Designing a nanobody against peptidase M4

The surface this nanobody covers on peptidase M4, a protein from Gammaproteobacteria, is made of short helices, nearby loops and the edge of a beta sheet. It mixes hydrophobic side chains with charged ones and exposed backbone. The target sequence used here may be just one domain of the protein.

Target: MAHESEKDLSSQVLDWVAQGRVLPLDSLLQRYQGRLDGRLLDLEVEQEGDRIIYELEILRQNGQVIEIKLDAATGEWLTDEGH

Starting nanobody: QVQLQQSGGGLVQAGGSLRLSCAASGRTSTILIVGWFRQAPGKEREFVGGISWSSGSTTYADSVRGRFTISRDDAKATVYLQMNSLKPEDTAVYYCATSNSLSGDIVEDDFDIWGQGTQVTVSS

Structure prediction before any mutation:
């Protein structure tokens, strides 16, 4: 089925939270309250070896669409790619 | 876009139980919070309870705490409202709704996607 190729991120993330591999997204969003606003348009989760990254596409209150990356284990806001 | 399909509900005697279902489809990865609301005839719609999608943390209105339980089936993108010890005052149309707001607060205006509503009637 086509939807199996688009894996259920909610189930996978919940498992990783239970294993202590990542922080729950809502905890990270609360941590950055005041720096993040608006609405989540898209969430992707990348796994590169042992590193897990939340990639969020956000519609800001001012109407801008931005993309941010958070290290899912540490909560670190990643400034840019490539490293 | 997210779409919500509700099921369950019906007529039950006081003290009984019902489980409501809210199945999400579409771009469900953008769901941050699922909330349950209810509206009795002639009354304002009120919050019943909610669940954080990522952590599974739940919150309940005082009027239902200890009697209602929200859970999620990770595999089906479906949220349930288990209602136990039902009372006539629980009679209402129940709605599930989703929010993609980054605020983290339960604010009814932040819920943009609503299910069609399910009638629950509790007879004495």
């Amino acid at each position: 089925m086509a939807h199996e190729s688009e894996k259920d991120l909610s189930s996978q993330v919940l498992d990783w939270v239970a294993q202590g591999r990542v922080l729950p997204l809502d905890s990270l969003l609360q941590r950055y309250q005041g720096r993040l606003d608006g609405r989540l348009l898209d969430l992707e989760v990348e796994q590169e070896g042992d590193r897990i990254i939340y990639e969020l596409e956000i519609l800001r209150q001012n109407g801008q669409v931005i993309e941010i990356k958070l290290d899912a284990a540490t909560g670190e806001w990643l400034t840019d790619e490539g490293h | 876009q997210v779409q919500l399909q509700q099921s369950g509900g019906g007529l039950v005697q006081a003290g009984g139980s019902l489980r409501l279902s809210c199945a999400a489809s579409g771009r469900t990865s953008t769901i941050l919070i699922v909330g349950w609301f209810r509206q009795a005839p002639g009354k304002e719609r009120e919050f019943v309870g909610g669940i954080s999608w990522s952590s599974g943390s739940t919150t309940y209105a005082d009027s239902v705490r200890g009697r209602f339980t929200i859970s999620r089936d990770d595999a089906k993108a479906t949220v349930y409202l288990q209602m136990n010890s039902l009372k006539p005052e629980d009679t209402a149309v129940y709605y599930c709704a989703t929010s993609n707001s980054l605020s983290g607060d339960i604010v009814e205006d932040d819920f943009d996607i609503w299910g069609q509503g399910t009638q629950v009637t509790v007879s004495s």

All structures and effects on binding are computed, and none has been tested by experiment. Residues are numbered sequentially along each chain, not by an antibody scheme. Each trial makes a substitution in the current lead, initially the starting nanobody, and is judged against it.

What does Gly104→Pro do in the binder's CDR3 loop?

Prediction: It gives a better predicted binder. Glycine has no steady contact with the target, and proline only grazes target Gln33. So light a contact explains little, but proline also restricts the backbone and may help hold the loop in a suitable shape. The current lead now carries Pro104.

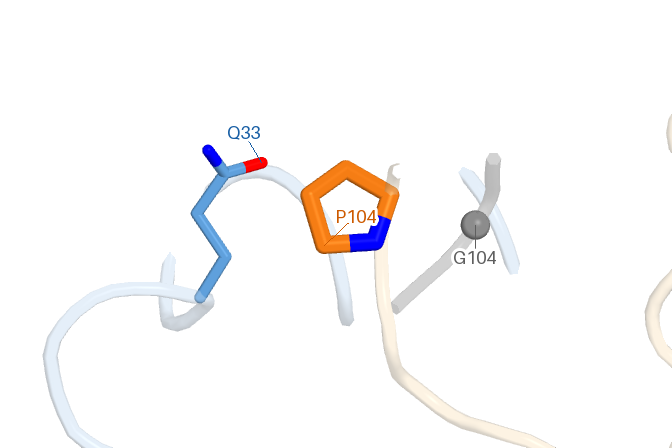
Gly104→Pro beside target Gln33, with the old residue in gray, the new one in orange and the target's residues in blue. Here and below, any dashes link polar atoms that lie close in one sampled model; the text follows the consensus of the predictions, so the two can differ.

How does Leu102→Tyr fare in the same loop?

Prediction: The variant is a far poorer predicted binder. Leucine nestles among target Leu29, Ile58 and the stretch from Leu36 to Leu40. Tyrosine keeps the backbone hydrogen bond with Gly38, but its side chain lies against Leu29 alone. Binder Asn100 and Asp110 also lose contacts with target Arg39. The ring is probably too bulky for this largely hydrophobic niche.

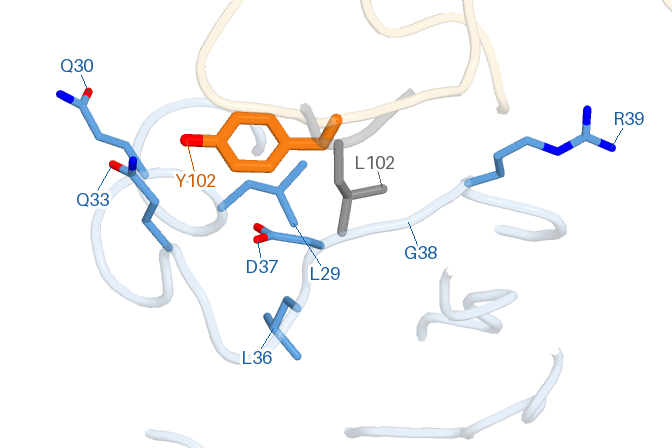
Leu102→Tyr with target Leu29, Gln30, Gln33 and Leu36 through Arg39.

What comes of Ser29→Phe in CDR1?

Prediction: A poorer predicted binder results. Serine lightly brushes target Leu40 and Leu43, whereas phenylalanine rests against Glu6, Leu9 and Asp42. The added contact may be unfavorable because it puts a large nonpolar ring beside acidic groups that prefer water. Ser29 stays.

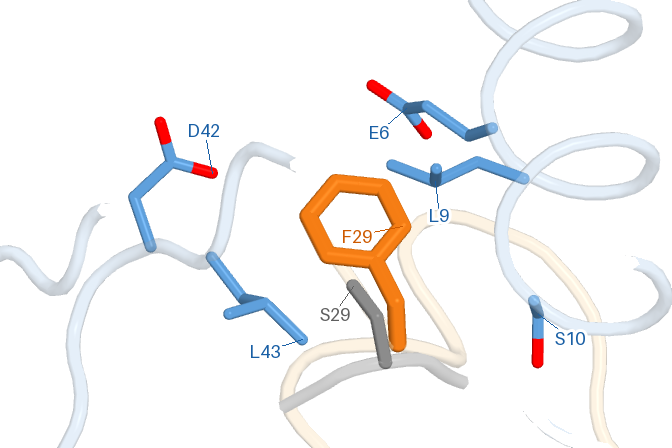
Ser29→Phe with target Glu6, Leu9, Ser10, Asp42 and Leu43.

What happens when Asp110→Asn removes a charge from CDR3?

Prediction: Predicted binding is about the same. In the current lead, Asp110 hydrogen bonds to target Arg39 through its backbone, and asparagine does likewise. That bond needs no side-chain charge, which may explain the tolerance. Asp110 is retained.

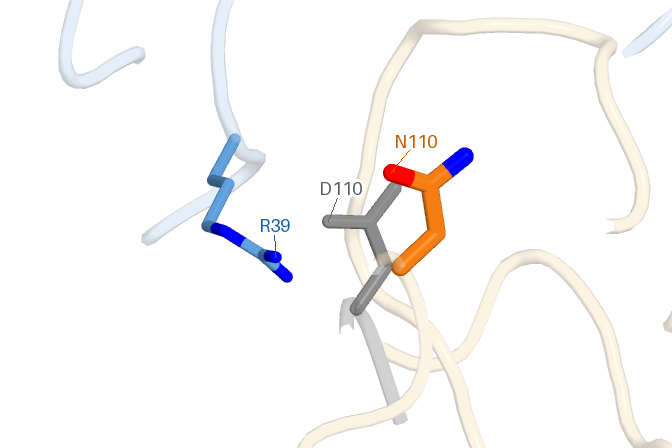
Asp110→Asn beside target Arg39.

What about Leu102→Glu, which adds a charge to CDR3?

Prediction: This is a much poorer predicted binder. The modeling settles on no reliable arrangement of the complex, so the new contacts are unknown. Leucine's place among target Leu29, Leu36, Leu40 and Ile58 is plausibly a costly spot to bury a carboxylate, even with Arg39 close by.

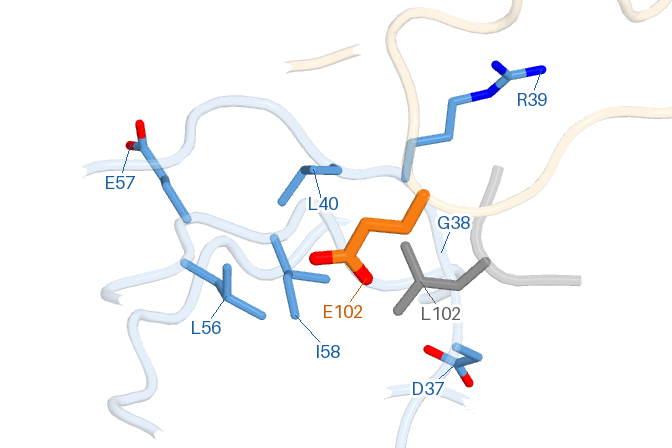
Leu102→Glu, with the variant overlaid on the earlier design's pose, near target Asp37 through Leu40 and Leu56 through Ile58.

How does Leu102→His compare with the current lead?

Prediction: It too makes a far poorer predicted binder. Again there is no dependable model of the bound state. Histidine is flat and polar, and presumably cannot reproduce leucine's fit between target Leu29, Leu40 and Ile58. Taken with tyrosine and glutamate, it suggests that both shape and hydrophobicity matter here. Leu102 stays.

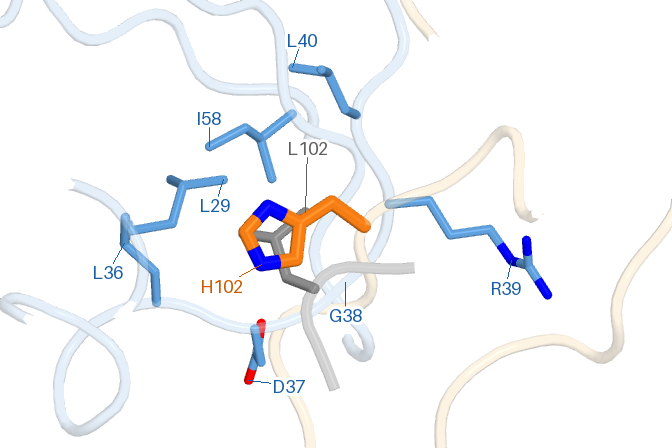
Leu102→His, with the variant overlaid on the earlier design's pose, among target Leu29, Leu36 through Leu40 and Ile58.

What follows from lengthening a CDR3 side chain with Asp112→Glu?

Prediction: The variant is neither a better nor a poorer predicted binder. Aspartate forms a salt bridge with target Arg39, and glutamate preserves it while also lying against the arginine. The flexible arginine seems to accommodate either length. The current lead keeps Asp112.

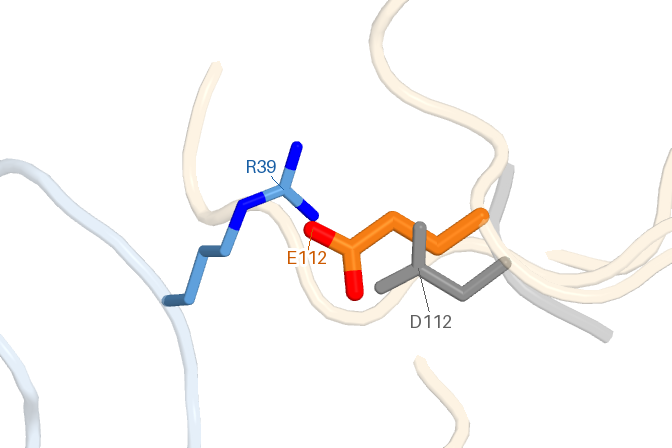
Asp112→Glu beside target Arg39.

What does Ser55→Asp do in CDR2?

Prediction: Predicted binding holds roughly level. Serine hydrogen bonds to target Asp26, but aspartate sits only loosely near Gln30 and Gln33, and the nanobody shifts on the target, perhaps because like charges repel. Binder Ser52 loses its hydrogen bond to Asp26, while binder Leu32 and Ser54 come away from target Leu29 and Leu25, respectively. In exchange, framework Arg72 forms a salt bridge with Asp26, and binder Thr30 meets target Leu40 and Asp42. Gains and losses appear to cancel, and Ser55 remains.

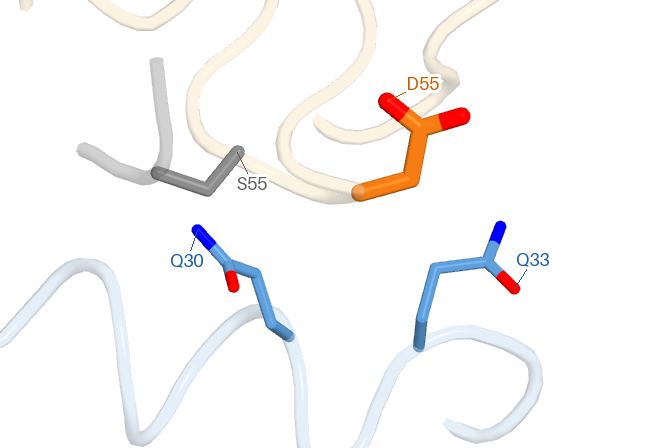
Ser55→Asp near target Gln30 and Gln33, with the old binder overlaid on the new pose.

And Ser52→Met, also in CDR2?

Prediction: The result is a better predicted binder. Serine's hydrogen bond to target Asp26 gives way to simple contact between methionine and that residue. Binder Ser54 loses a hydrogen bond to the Asp26 backbone, but the backbones of Ser54 and Ser55 now bond to Asp26, and Pro104 settles against target Gln33. Methionine is no natural partner for an acid, so the benefit may come from this resettling of the loops. Met52 joins Pro104 in the current lead.

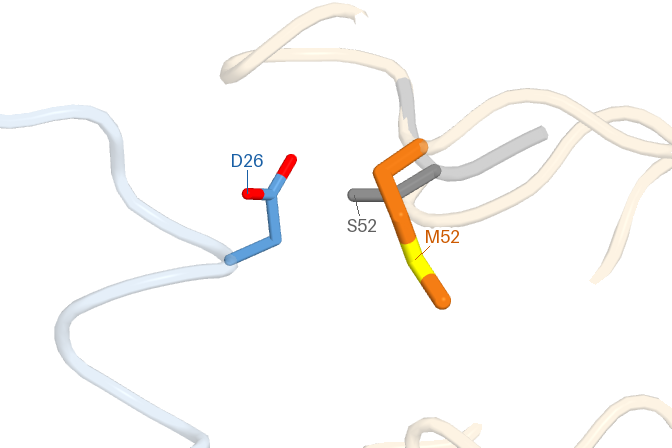
Ser52→Met beside target Asp26.

How does Ser99→Asn play out in CDR3?

Prediction: It yields a poorer predicted binder. Both residues make only glancing contact with target Arg39, and the differences lie elsewhere. Binder Asn100 no longer rests against target Leu40, and Asp110 loses the salt bridge it makes with Arg39 in the current lead, although binder Thr30 gains contact with target Asp42. The larger side chain may disturb how CDR3 sits along the strand. Ser99 is kept.

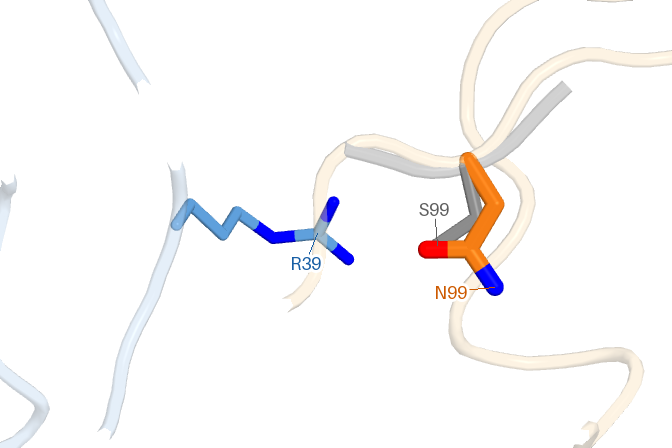
Ser99→Asn beside target Arg39.

What is the effect of Ser54→Ile in CDR2?

Prediction: There is little change in predicted binding. Serine touches target Pro24 and Leu25 and hydrogen bonds to the Leu25 backbone. Isoleucine gives up that bond but extends the contact to Leu14, keeping the backbone bond to Asp26. Binder Thr30 also meets target Leu40 and Asp42. The extra nonpolar contact may just repay the lost hydrogen bond, and the substitution is not adopted.

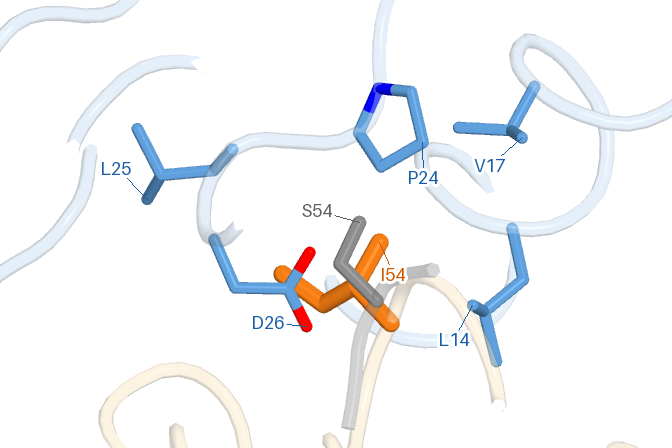
Ser54→Ile with target Leu14, Val17, Pro24, Leu25 and Asp26.

What about Ser54→Tyr at the same position?

Prediction: Tyrosine makes a better predicted binder. It also forfeits serine's bond to the Leu25 backbone, but spreads across target Ser10, Val13, Leu14, Pro24 and Leu25, with the backbone bond to Asp26 intact. Binder Trp53 gains its own backbone bond to Asp26, and binder Leu32 and Thr30 reach target Leu25 and Asp42, respectively, while Met52 eases away from Asp26. The ring seems to cover this mostly hydrophobic patch more fully than isoleucine can. Tyr54 is carried forward with Met52 and Pro104.

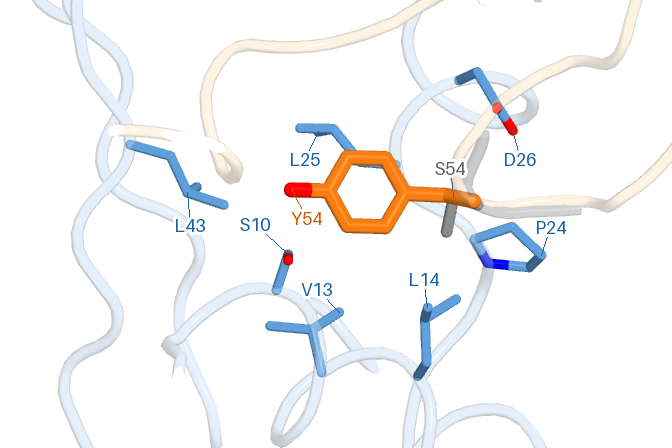
Ser54→Tyr with target Ser10, Val13, Leu14, Pro24, Leu25, Asp26 and Leu43.

With Tyr54 in place, what does Met52→His do?

Prediction: The two are about equal as predicted binders. Methionine now only skims target Asp26, and so does histidine. This fits the idea that position 52 acts through the shape of the loop more than through direct contact. Met52 stays.

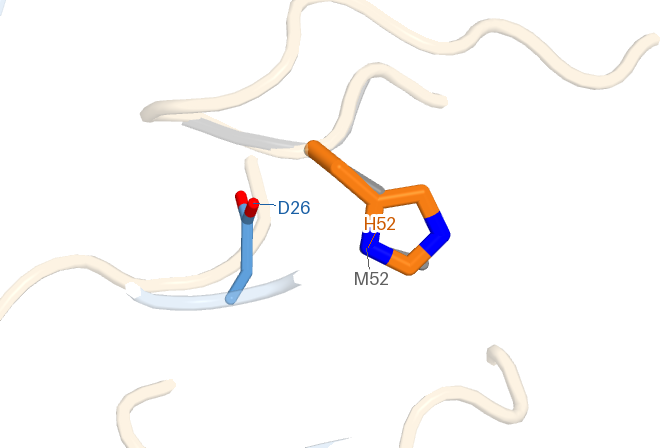
Met52→His beside target Asp26.

How does Thr28→Ile fare in CDR1?

Prediction: It leaves predicted binding much as it is. Threonine's hydrogen bond to target Ser10 is replaced by isoleucine leaning on Lys7 and Ser10. The backbone of binder Ser29 gains a hydrogen bond to target Glu6, and binder Thr30 meets target Leu40. This looks like an even trade, and Thr28 is retained.

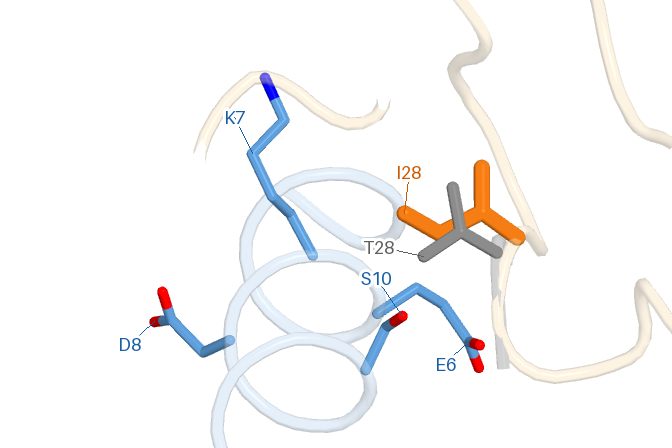
Thr28→Ile with target Glu6, Lys7, Asp8 and Ser10.

What happens when Asp112→Asn neutralizes this CDR3 residue?

Prediction: The variant is a comparable predicted binder. The salt bridge with target Arg39 disappears, leaving only a faint contact. That bridge apparently adds little, perhaps because binder Asn100 and Asp110 also engage the arginine. The current lead is unchanged.

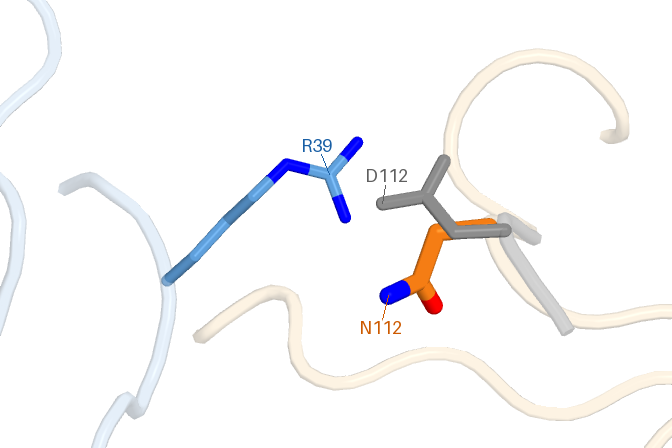
Asp112→Asn beside target Arg39.

What comes of Ser29→Val in CDR1?

Prediction: Predicted binding barely moves. In the current lead, serine lies against target Leu9 and Leu43. Valine keeps those contacts and adds Ser10, while binder Thr30 loses touch with target Asp42. A compact side chain seems to be tolerated where phenylalanine, in an earlier lead, is not. Ser29 remains.

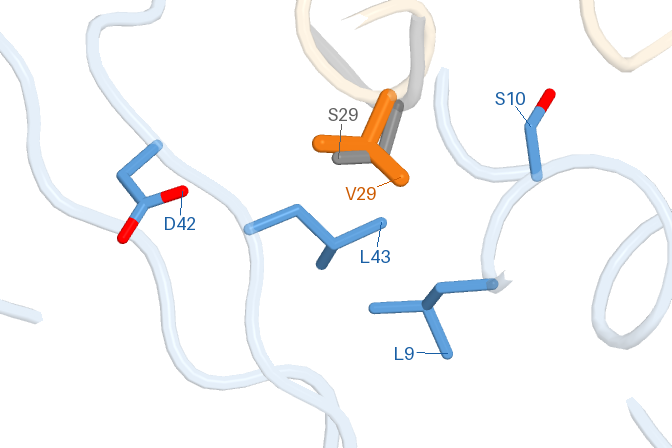
Ser29→Val with target Leu9, Ser10, Asp42 and Leu43.

What does Arg27→His do in the same loop?

Prediction: It gives a similar predicted binder. Arginine forms a salt bridge with target Asp42 and hydrogen bonds to the Leu41 backbone. Histidine instead rests against Asp42 and hydrogen bonds to it, so a neutral polar partner may be enough for this acid. Arg27 is kept.

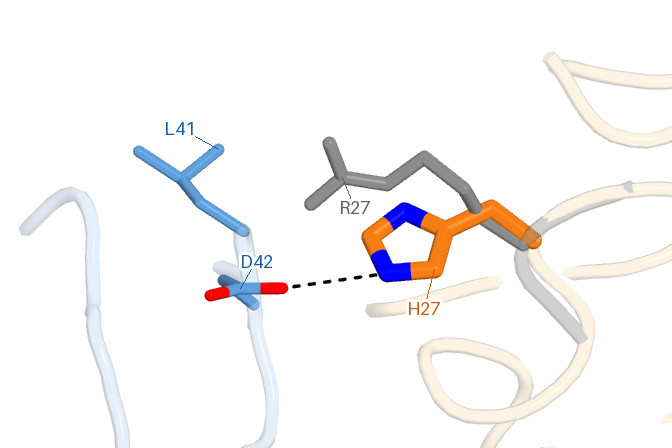
Arg27→His with target Leu41 and Asp42.

What follows when Tyr54→Gly removes a CDR2 side chain?

Prediction: The outcome is a poorer predicted binder. Glycine retains the backbone bond to target Asp26 but loses all of tyrosine's contact with Ser10, Val13, Leu14, Pro24 and Leu25. Binder Trp53 also loses its backbone bond to Asp26, and binder Ser29 leaves target Leu9. This supports a role for the ring, though glycine's flexibility may contribute too. Tyr54 stays.

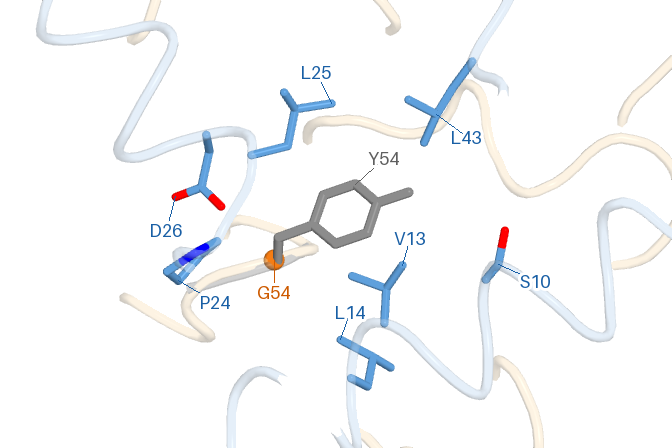
Tyr54→Gly with target Ser10, Val13, Leu14, Pro24, Leu25, Asp26 and Leu43.

The best design overall combines Ser52→Met, Ser54→Tyr and Gly104→Pro. It is a far better predicted binder than the starting nanobody, and its interface is modeled with confidence.

Final nanobody: QVQLQQSGGGLVQAGGSLRLSCAASGRTSTILIVGWFRQAPGKEREFVGGIMWYSGSTTYADSVRGRFTISRDDAKATVYLQMNSLKPEDTAVYYCATSNSLSPDIVEDDFDIWGQGTQVTVSS

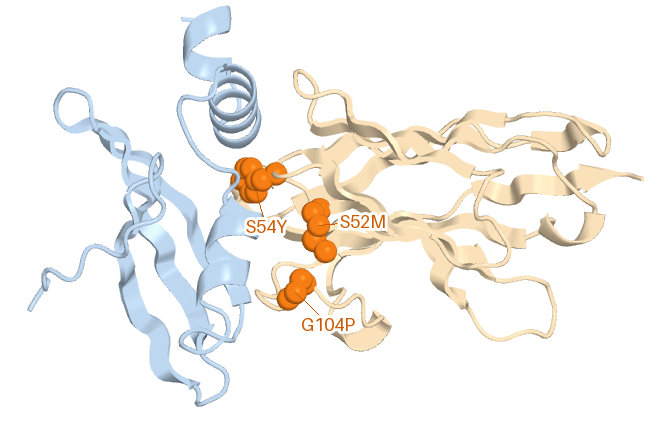
The whole final complex, with the target in pale blue, the binder in pale orange and the side chains that differ from the start as orange spheres.

What does this target want from a binder?

The predictions favor filling two largely hydrophobic sites. Binder position 102 needs a leucine-like side chain among target Leu29, Leu36, Leu40 and Ile58. Binder position 54 does best with a broad ring, tyrosine among those tried, over target Val13, Leu14, Pro24 and Leu25. Hydrogen bonds surround these sites: binder Asn100 and Leu102 pair with the backbone of target Leu40 and Gly38, and the backbone of binder positions 53 to 55 holds target Asp26.

The predictions also favor proline at binder position 104 and methionine or histidine at 52, probably for loop shape. The charges at binder positions 27, 110 and 112 can each be given up singly with little predicted effect. The choices to avoid are a ring or an acid at 102, glycine at 54, a bulky aromatic at 29, and asparagine in place of the small serine at 99.